Biochemist: The target is the excreted virulence factor EspC: MADLVVDTDTLRELDSSLRLIVNTLDSAGGMSRSTADACGDGDLAGVLIDFADDWEDTREDMLDAVRSISDAVHMISSAFDEVDGKLLEALQKAMG

The starting minibinder is: SLMAIIKFLLAFQKMAKTSPPTDVFLAFFGFPLAFVMPKKVESEEEMRKEMKNIFMKYAKKKGVSEEKVEKFVNRVVDIIAKNPELYKAVLEIN

Predicted complex (target, then binder):
Amino acid sequence: MADLVVDTDTLRELDSSLRLIVNTLDSAGGMSRSTADACGDGDLAGVLIDFADDWEDTREDMLDAVRSISDAVHMISSAFDEVDGKLLEALQKAMG
Amino acid sequence: SLMAIIKFLLAFQKMAKTSPPTDVFLAFFGFPLAFVMPKKVESEEEMRKEMKNIFMKYAKKKGVSEEKVEKFVNRVVDIIAKNPELYKAVLEIN
């Protein structure tokens, strides 16, 4: 029922993982083309490059979607951190 | 679905931390191939067949032999299958 209550530590891990995923996906087009060139078989390299070129538009659409999710998770995680920080400050002032 | 894509990329990053660079390179092709497969695959053998079919479209244009494509695809799938979380994620993207 309330199974969607999100743990702030879980949100931080997801945020960090999505940031790494965005970086990986962002470099994927370049990595695919460069690595295809370095595969050691010129005929096969051409096949891989043509595939990577066709994939690039789809990859860019996917990257935009993952970035949108990553940005949303980051904003949510940061909002929870800000609330937790304000609570800690209030407790510290009360004890002081 | 977007969740399956996130699962794949997370599994890929875990594999990349402990694998040789050549395995990382080959496994990365699993992601776009899973995304563009025309139908859901339910077995490793279907995955090999569909991924080969995808690359054969480009290989025929360039005159590259089916044997070279099959060898490449088999290496990609072998690496994916060795990594259970990655394999599951590839199936779920579809």
């Amino acid at each position: 029922m309330a199974d969607l209550v999100v743990d702030t530590d879980t949100l931080r891990e997801l945020d960090s993982s999505l940031r790494l995923i965005v970086n990986t996906l962002d470099s994927a087009g370049g990595m695919s083309r460069s690595t295809a060139d370095a595969c050691g078989d010129g005929d096969l390299a051409g096949v891989l490059i043509d595939f990577a070129d066709d994939w690039e538009d789809t990859r860019e659409d996917m990257l935009d979607a993952v970035r949108s999710i990553s940005d949303a998770v980051h904003m949510i995680s940061s909002a929870f951190d800000e609330v937790d920080g304000k609570l800690l400050e209030a407790l510290q002032k009360a004890m002081g | 679905s977007l969740m399956a894509i996130i699962k794949f990329l997370l599994a890929f990053q875990k594999m990349a931390k402990t694998s040789p660079p050549t395995d990382v390179f080959l496994a990365f092709f699993g992601f776009p191939l899973a995304f563009v497969m025309p139908k859901k695959v339910e077995s490793e053998e279907e995955m090999r067949k569909e991924m080969k079919n995808i690359f054969m479209k480009y290989a025929k244009k360039k005159g590259v032999s089916e044997e070279k494509v099959e060898k490449f695809v088999n290496r990609v799938v072998d690496i994916i299958a060795k990594n259970p979380e990655l394999y599951k994620a590839v199936l779920e993207i579809n």

Structural biologist: Every structure and outcome here is a model's prediction, plausible but unconfirmed by measurement.

Biochemist: What do the binder mutations L26F and P32Q do in the first round?

Structural biologist: The pair is superior by the score and becomes the working design. Binder L26 has no steady contact, whereas the larger F26 reaches target T35, A38 and C39. Q32 keeps proline's contacts with target F51 and W55 and adds a backbone hydrogen bond with W55. Either change could account for the gain.

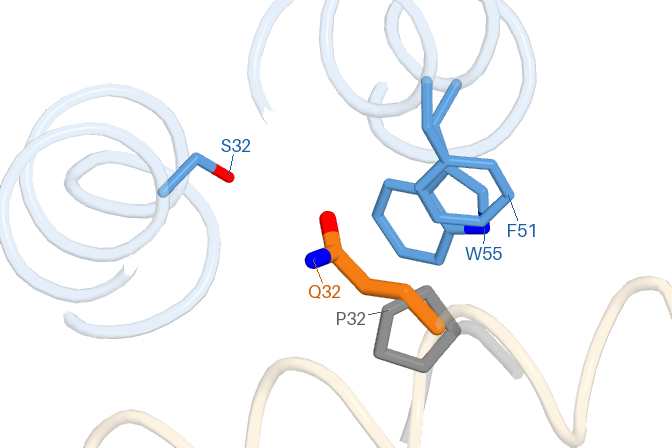
P32Q beside target S32, F51 and W55, with the old side chain gray, the new one orange and target residues blue. In every panel, a dashed line is a polar contact in that particular model; only those that persist from model to model count as bonds in the text.

Biochemist: How about Q32L with Y58K?

Structural biologist: By the score, that is far inferior. Binder Q32 hydrogen-bonds with target W55, while Y58, in helix 3, lies against target D50, F51 and D54 and hydrogen-bonds to D54. The variant cannot be placed reliably, so no new contacts show which mutation hurts.

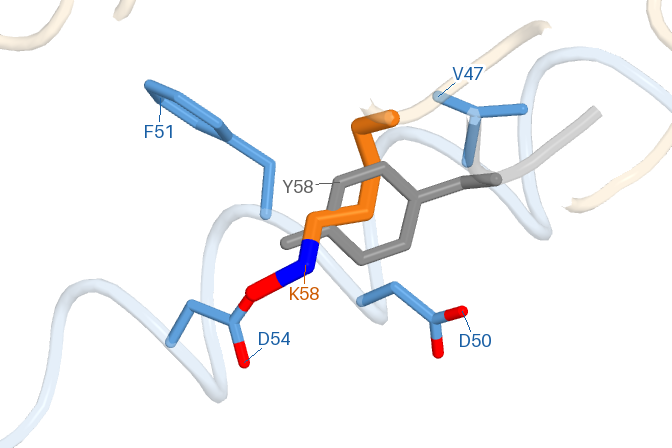
Y58K with target V47, D50, F51 and D54.

Biochemist: And Q32I with V64L?

Structural biologist: Also far inferior by the score, with no trustworthy arrangement of the complex. Isoleucine puts a branched, nonpolar group where glutamine meets target F51 and W55, and leucine enlarges a loop residue beside target D43 and V47. Lost polarity or crowding is possible, but both are guesses.

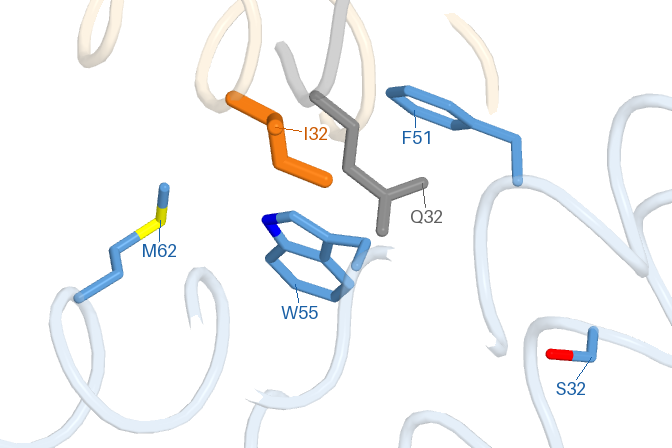
Q32I with target S32, F51, W55 and M62.

Biochemist: What happens with Q32M and F72Y?

Structural biologist: The result is inferior by the score. Methionine still touches target F51 and W55, but the backbone hydrogen bond disappears. In helix 4, Y72 retains target L44 and L48 while losing T35, as do binder F26 and F29. The loosening at either site may matter.

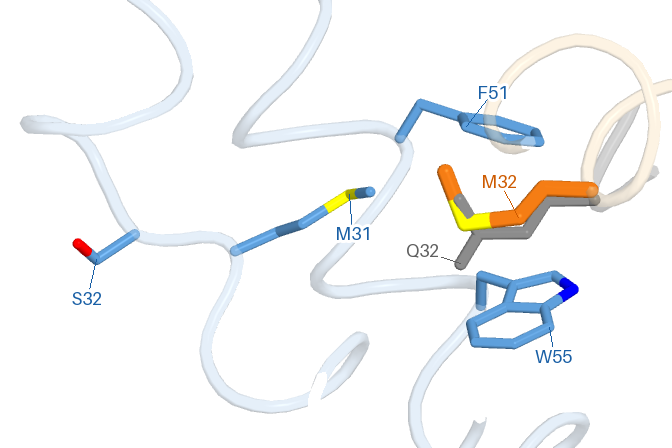
Q32M with target M31, S32, F51 and W55.

Biochemist: The next round combines Q13L and F28Y.

Structural biologist: The score rates it inferior. Binder L13 adds target I21 to its L20 contact. Y28 gains a hydrogen bond to target W55 but gives up A28, and binder F25 and F26 lose interactions with target T35. Accommodating the hydroxyl may shift helix 2, although Q13L could also contribute.

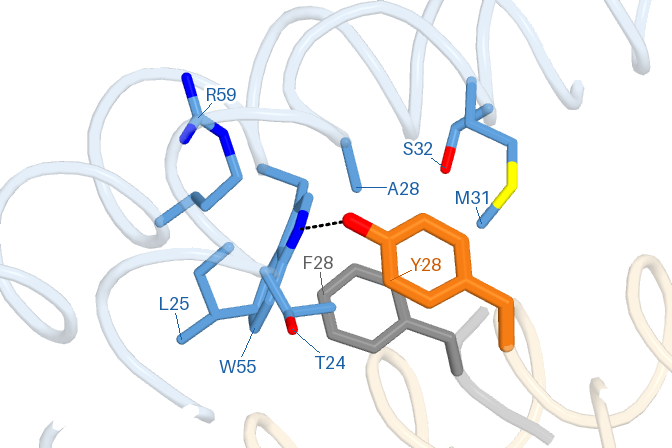
F28Y among target T24, L25, A28, M31, S32, W55 and R59.

Biochemist: What about Q32L with A59F?

Structural biologist: That variant is far inferior by the score, and its position on the target is uncertain. The small binder A59 sits against target V47, where a phenyl ring may not fit. Glutamine is again removed from beside target W55, so bulk cannot take the blame alone.

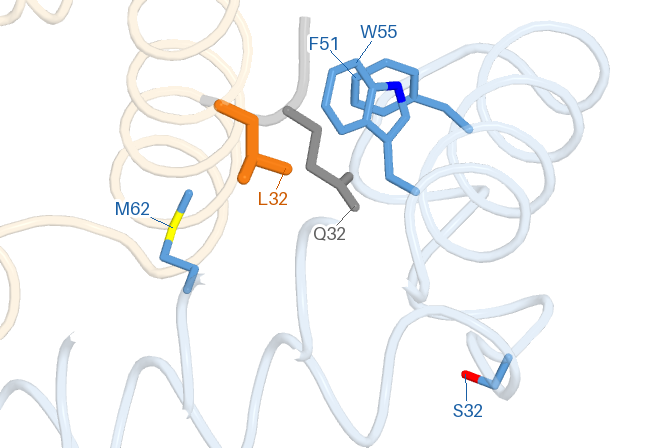
Q32L with target S32, F51, W55 and M62.

Biochemist: And K68M by itself?

Structural biologist: It is about level by the score, so the working design keeps lysine. Methionine forfeits the salt bridge to target D41, but still touches that residue and reaches L44. The added nonpolar contact may offset the lost charge pair.

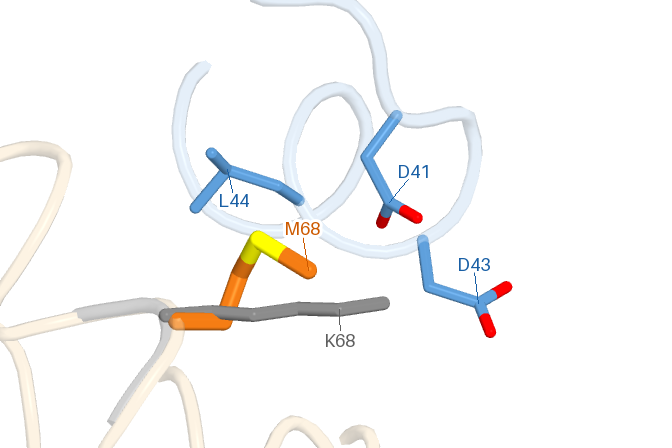
K68M with target D41, D43 and L44.

Biochemist: How do F25I and I93A fare?

Structural biologist: They are inferior by the score. Binder I25 stays against target S34 and T35 but loses phenylalanine's M31 contact and the backbone hydrogen bond with T35. The bond between binder Q32 and target W55 goes too. Binder position 93 has no steady target contact either way, though alanine there could affect the binder's own fold.

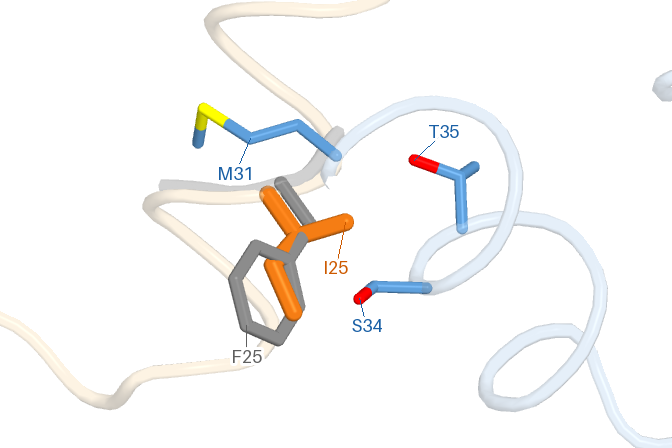
F25I with target M31, S34 and T35.

Biochemist: What comes of L2K with F31Y?

Structural biologist: A far inferior design by the score, without a dependable model of the complex. Binder L2 rests on target A65 and I69, and binder F31 on target W55 and M62. Both mutations bring polar groups to largely nonpolar patches, where shedding their water is probably costly.

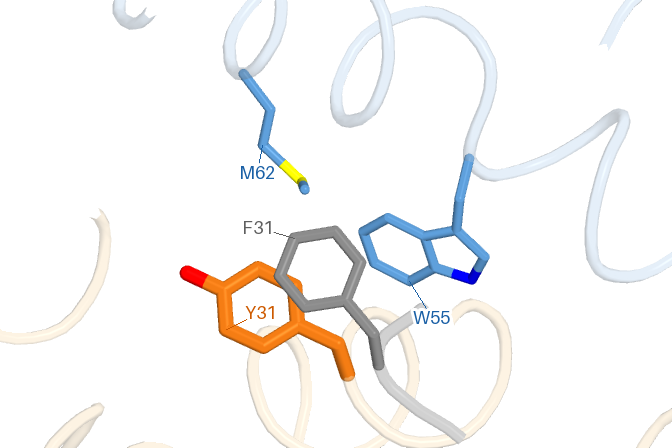
F31Y with target W55 and M62.

Biochemist: And Q13L paired with F29Y?

Structural biologist: This pair is inferior by the score. Binder L13 trades target L20 for S17 and I21. Y29 keeps target T35, L48 and F51, but its hydroxyl gains no hydrogen bond there, and binder F25 and F26 again lose their T35 interactions. Both rounds with Q13L show that loss, so tyrosine need not be the cause.

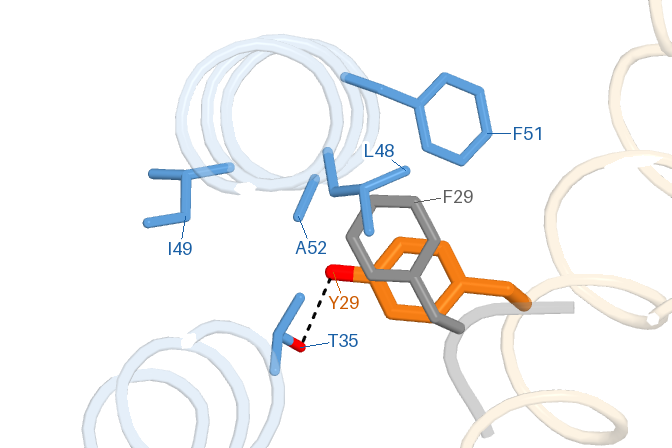
F29Y with target T35, L48, I49, F51 and A52.

Biochemist: What do F25D and V36S give?

Structural biologist: The variant is far superior by the score and becomes the working design. Binder D25 preserves the target M31 contact and the T35 backbone hydrogen bond, both of which isoleucine loses. Binder S36, like valine, touches target F51. Meanwhile, binder Q32 gains a hydrogen bond to target S32. Smaller, polar residues may let helix 2 settle more favorably, but their contributions cannot be separated.

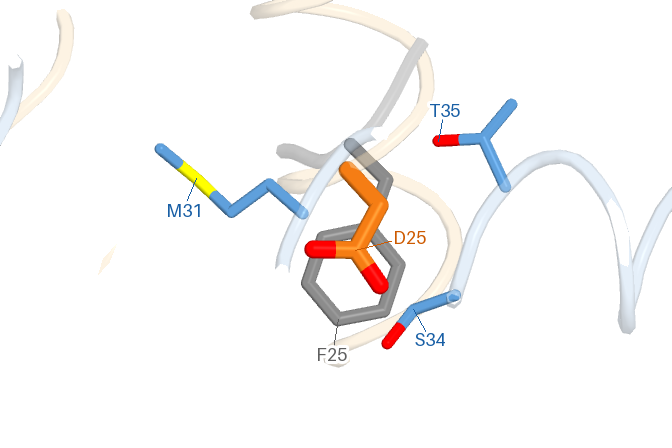
F25D with target M31, S34 and T35.

Biochemist: How does F55L compare with that?

Structural biologist: It is superior by the score and is carried forward. In binder helix 3, leucine touches target L48 and F51 just as phenylalanine does, so the contacts do not explain the gain.

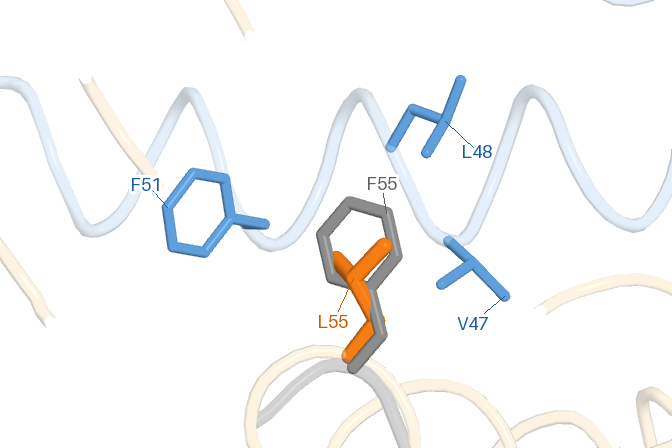
F55L with target V47, L48 and F51.

Biochemist: And F28V?

Structural biologist: By the score, it is far inferior. Valine keeps target A28 and M31 but no longer reaches T24. In helix 1, binder L2 loses target A65, and binder F12 loses target M31. As the only mutation, it suggests that the large ring fills space that also helps seat the neighboring helix.

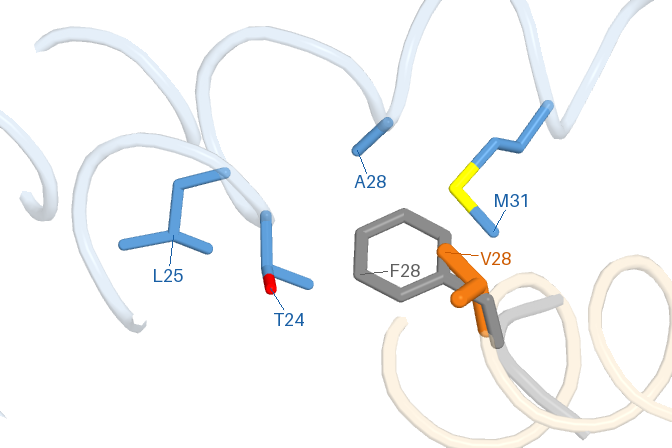
F28V with target T24, L25, A28 and M31.

Biochemist: What does Y58K do alone?

Structural biologist: The score is essentially unchanged, and tyrosine stays. Lysine covers the same target residues, D50, F51 and D54, replacing the hydrogen bond to D54 with a salt bridge. That points toward Q32L as the problem in round two, although the working design has changed since then.

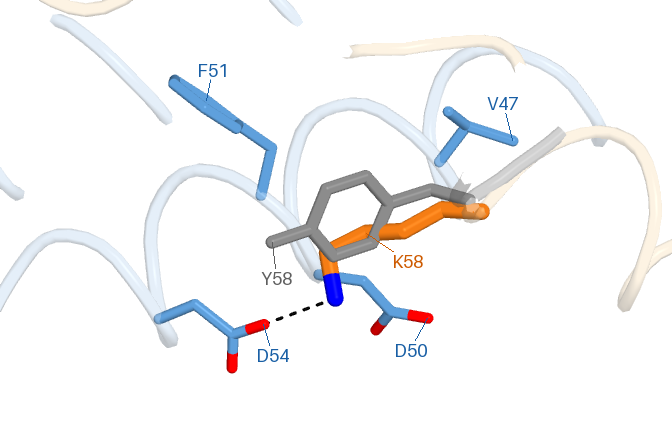
Y58K beside target V47, D50, F51 and D54.

Biochemist: What about Q32F with V64K?

Structural biologist: Together they are far inferior by the score. Binder F32 adds target A28 and M62, and K64 forms a salt bridge with target D43, yet the hydrogen bonds with target S32 and W55 vanish. Every nonpolar replacement for glutamine fares poorly, suggesting that its polar interactions outweigh extra contact, though each comes with a second mutation.

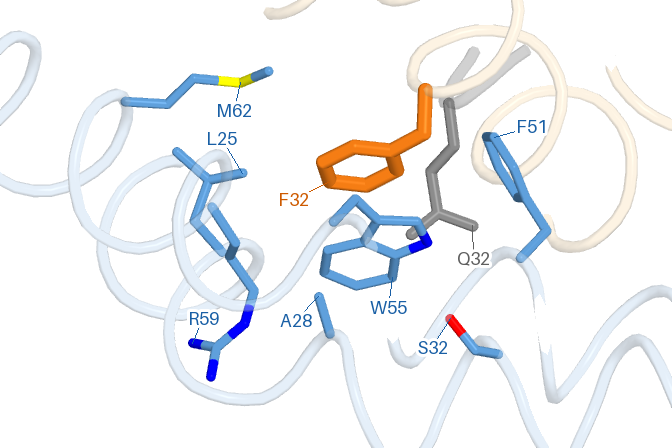
Q32F among target L25, A28, S32, F51, W55, R59 and M62.

Biochemist: And L9E with L55M?

Structural biologist: That combination is superior by the score, and both mutations are kept. Binder E9 retains target I21, exchanges L25 for L20 and hydrogen-bonds to T24. Glutamate's carbon stem can lie along nonpolar residues while its tip meets a hydroxyl. The flexible M55 adds target V47 to L48 and F51. Either or both may supply the benefit.

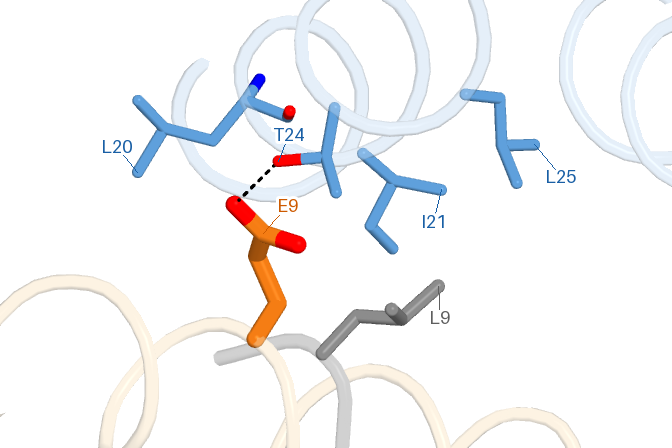
L9E with target L20, I21, T24 and L25.

Biochemist: Which design ranks highest overall?

Structural biologist: The one carrying L9E, F25D, L26F, P32Q, V36S and F55M relative to the start: SLMAIIKFELAFQKMAKTSPPTDVDFAFFGFQLAFSMPKKVESEEEMRKEMKNIMMKYAKKKGVSEEKVEKFVNRVVDIIAKNPELYKAVLEIN

It is far superior to the starting design by the score, and its interface is predicted with confidence.

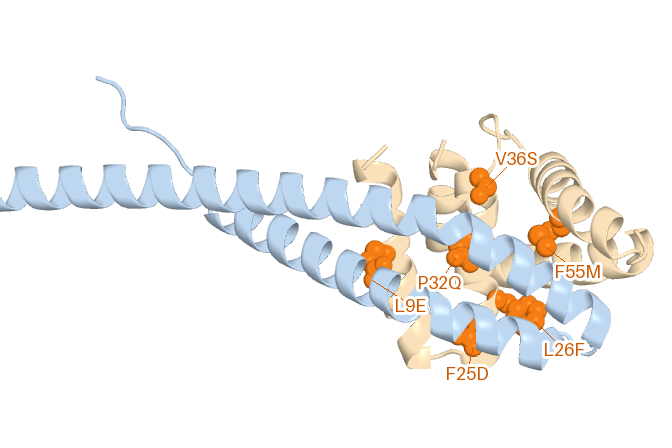
The whole final complex, with the target pale blue, the binder pale orange and side chains that differ from the start as orange spheres.

Biochemist: So what does this target want from a binder?

Structural biologist: The predictions favor a broad nonpolar interface with well-placed hydrogen bonds. Binder helix 2 supplies the center: F28 meets target T24, A28 and M31, while binder F26, F29, F31 and F35 cover target T35, A38, L48, F51, W55 and M62. Among those rings, glutamine is favored at binder position 32, bonding with target S32 and W55.

They also favor aspartate at binder position 25 together with serine at 36. At binder position 55, leucine is preferred to phenylalanine against target L48 and F51, and methionine does well when paired with binder E9, which reaches target T24. Near the acidic target residues D54 and D41 there is more freedom, with binder position 58 accepting tyrosine or lysine, and 68 lysine or methionine.

The clearest thing to avoid is shrinking binder F28 to valine. With less certainty, because the mutations come in pairs, the predictions disfavor nonpolar replacements for binder Q32, tyrosine at binder positions 28, 29, 31 or 72, and lysine in place of binder L2.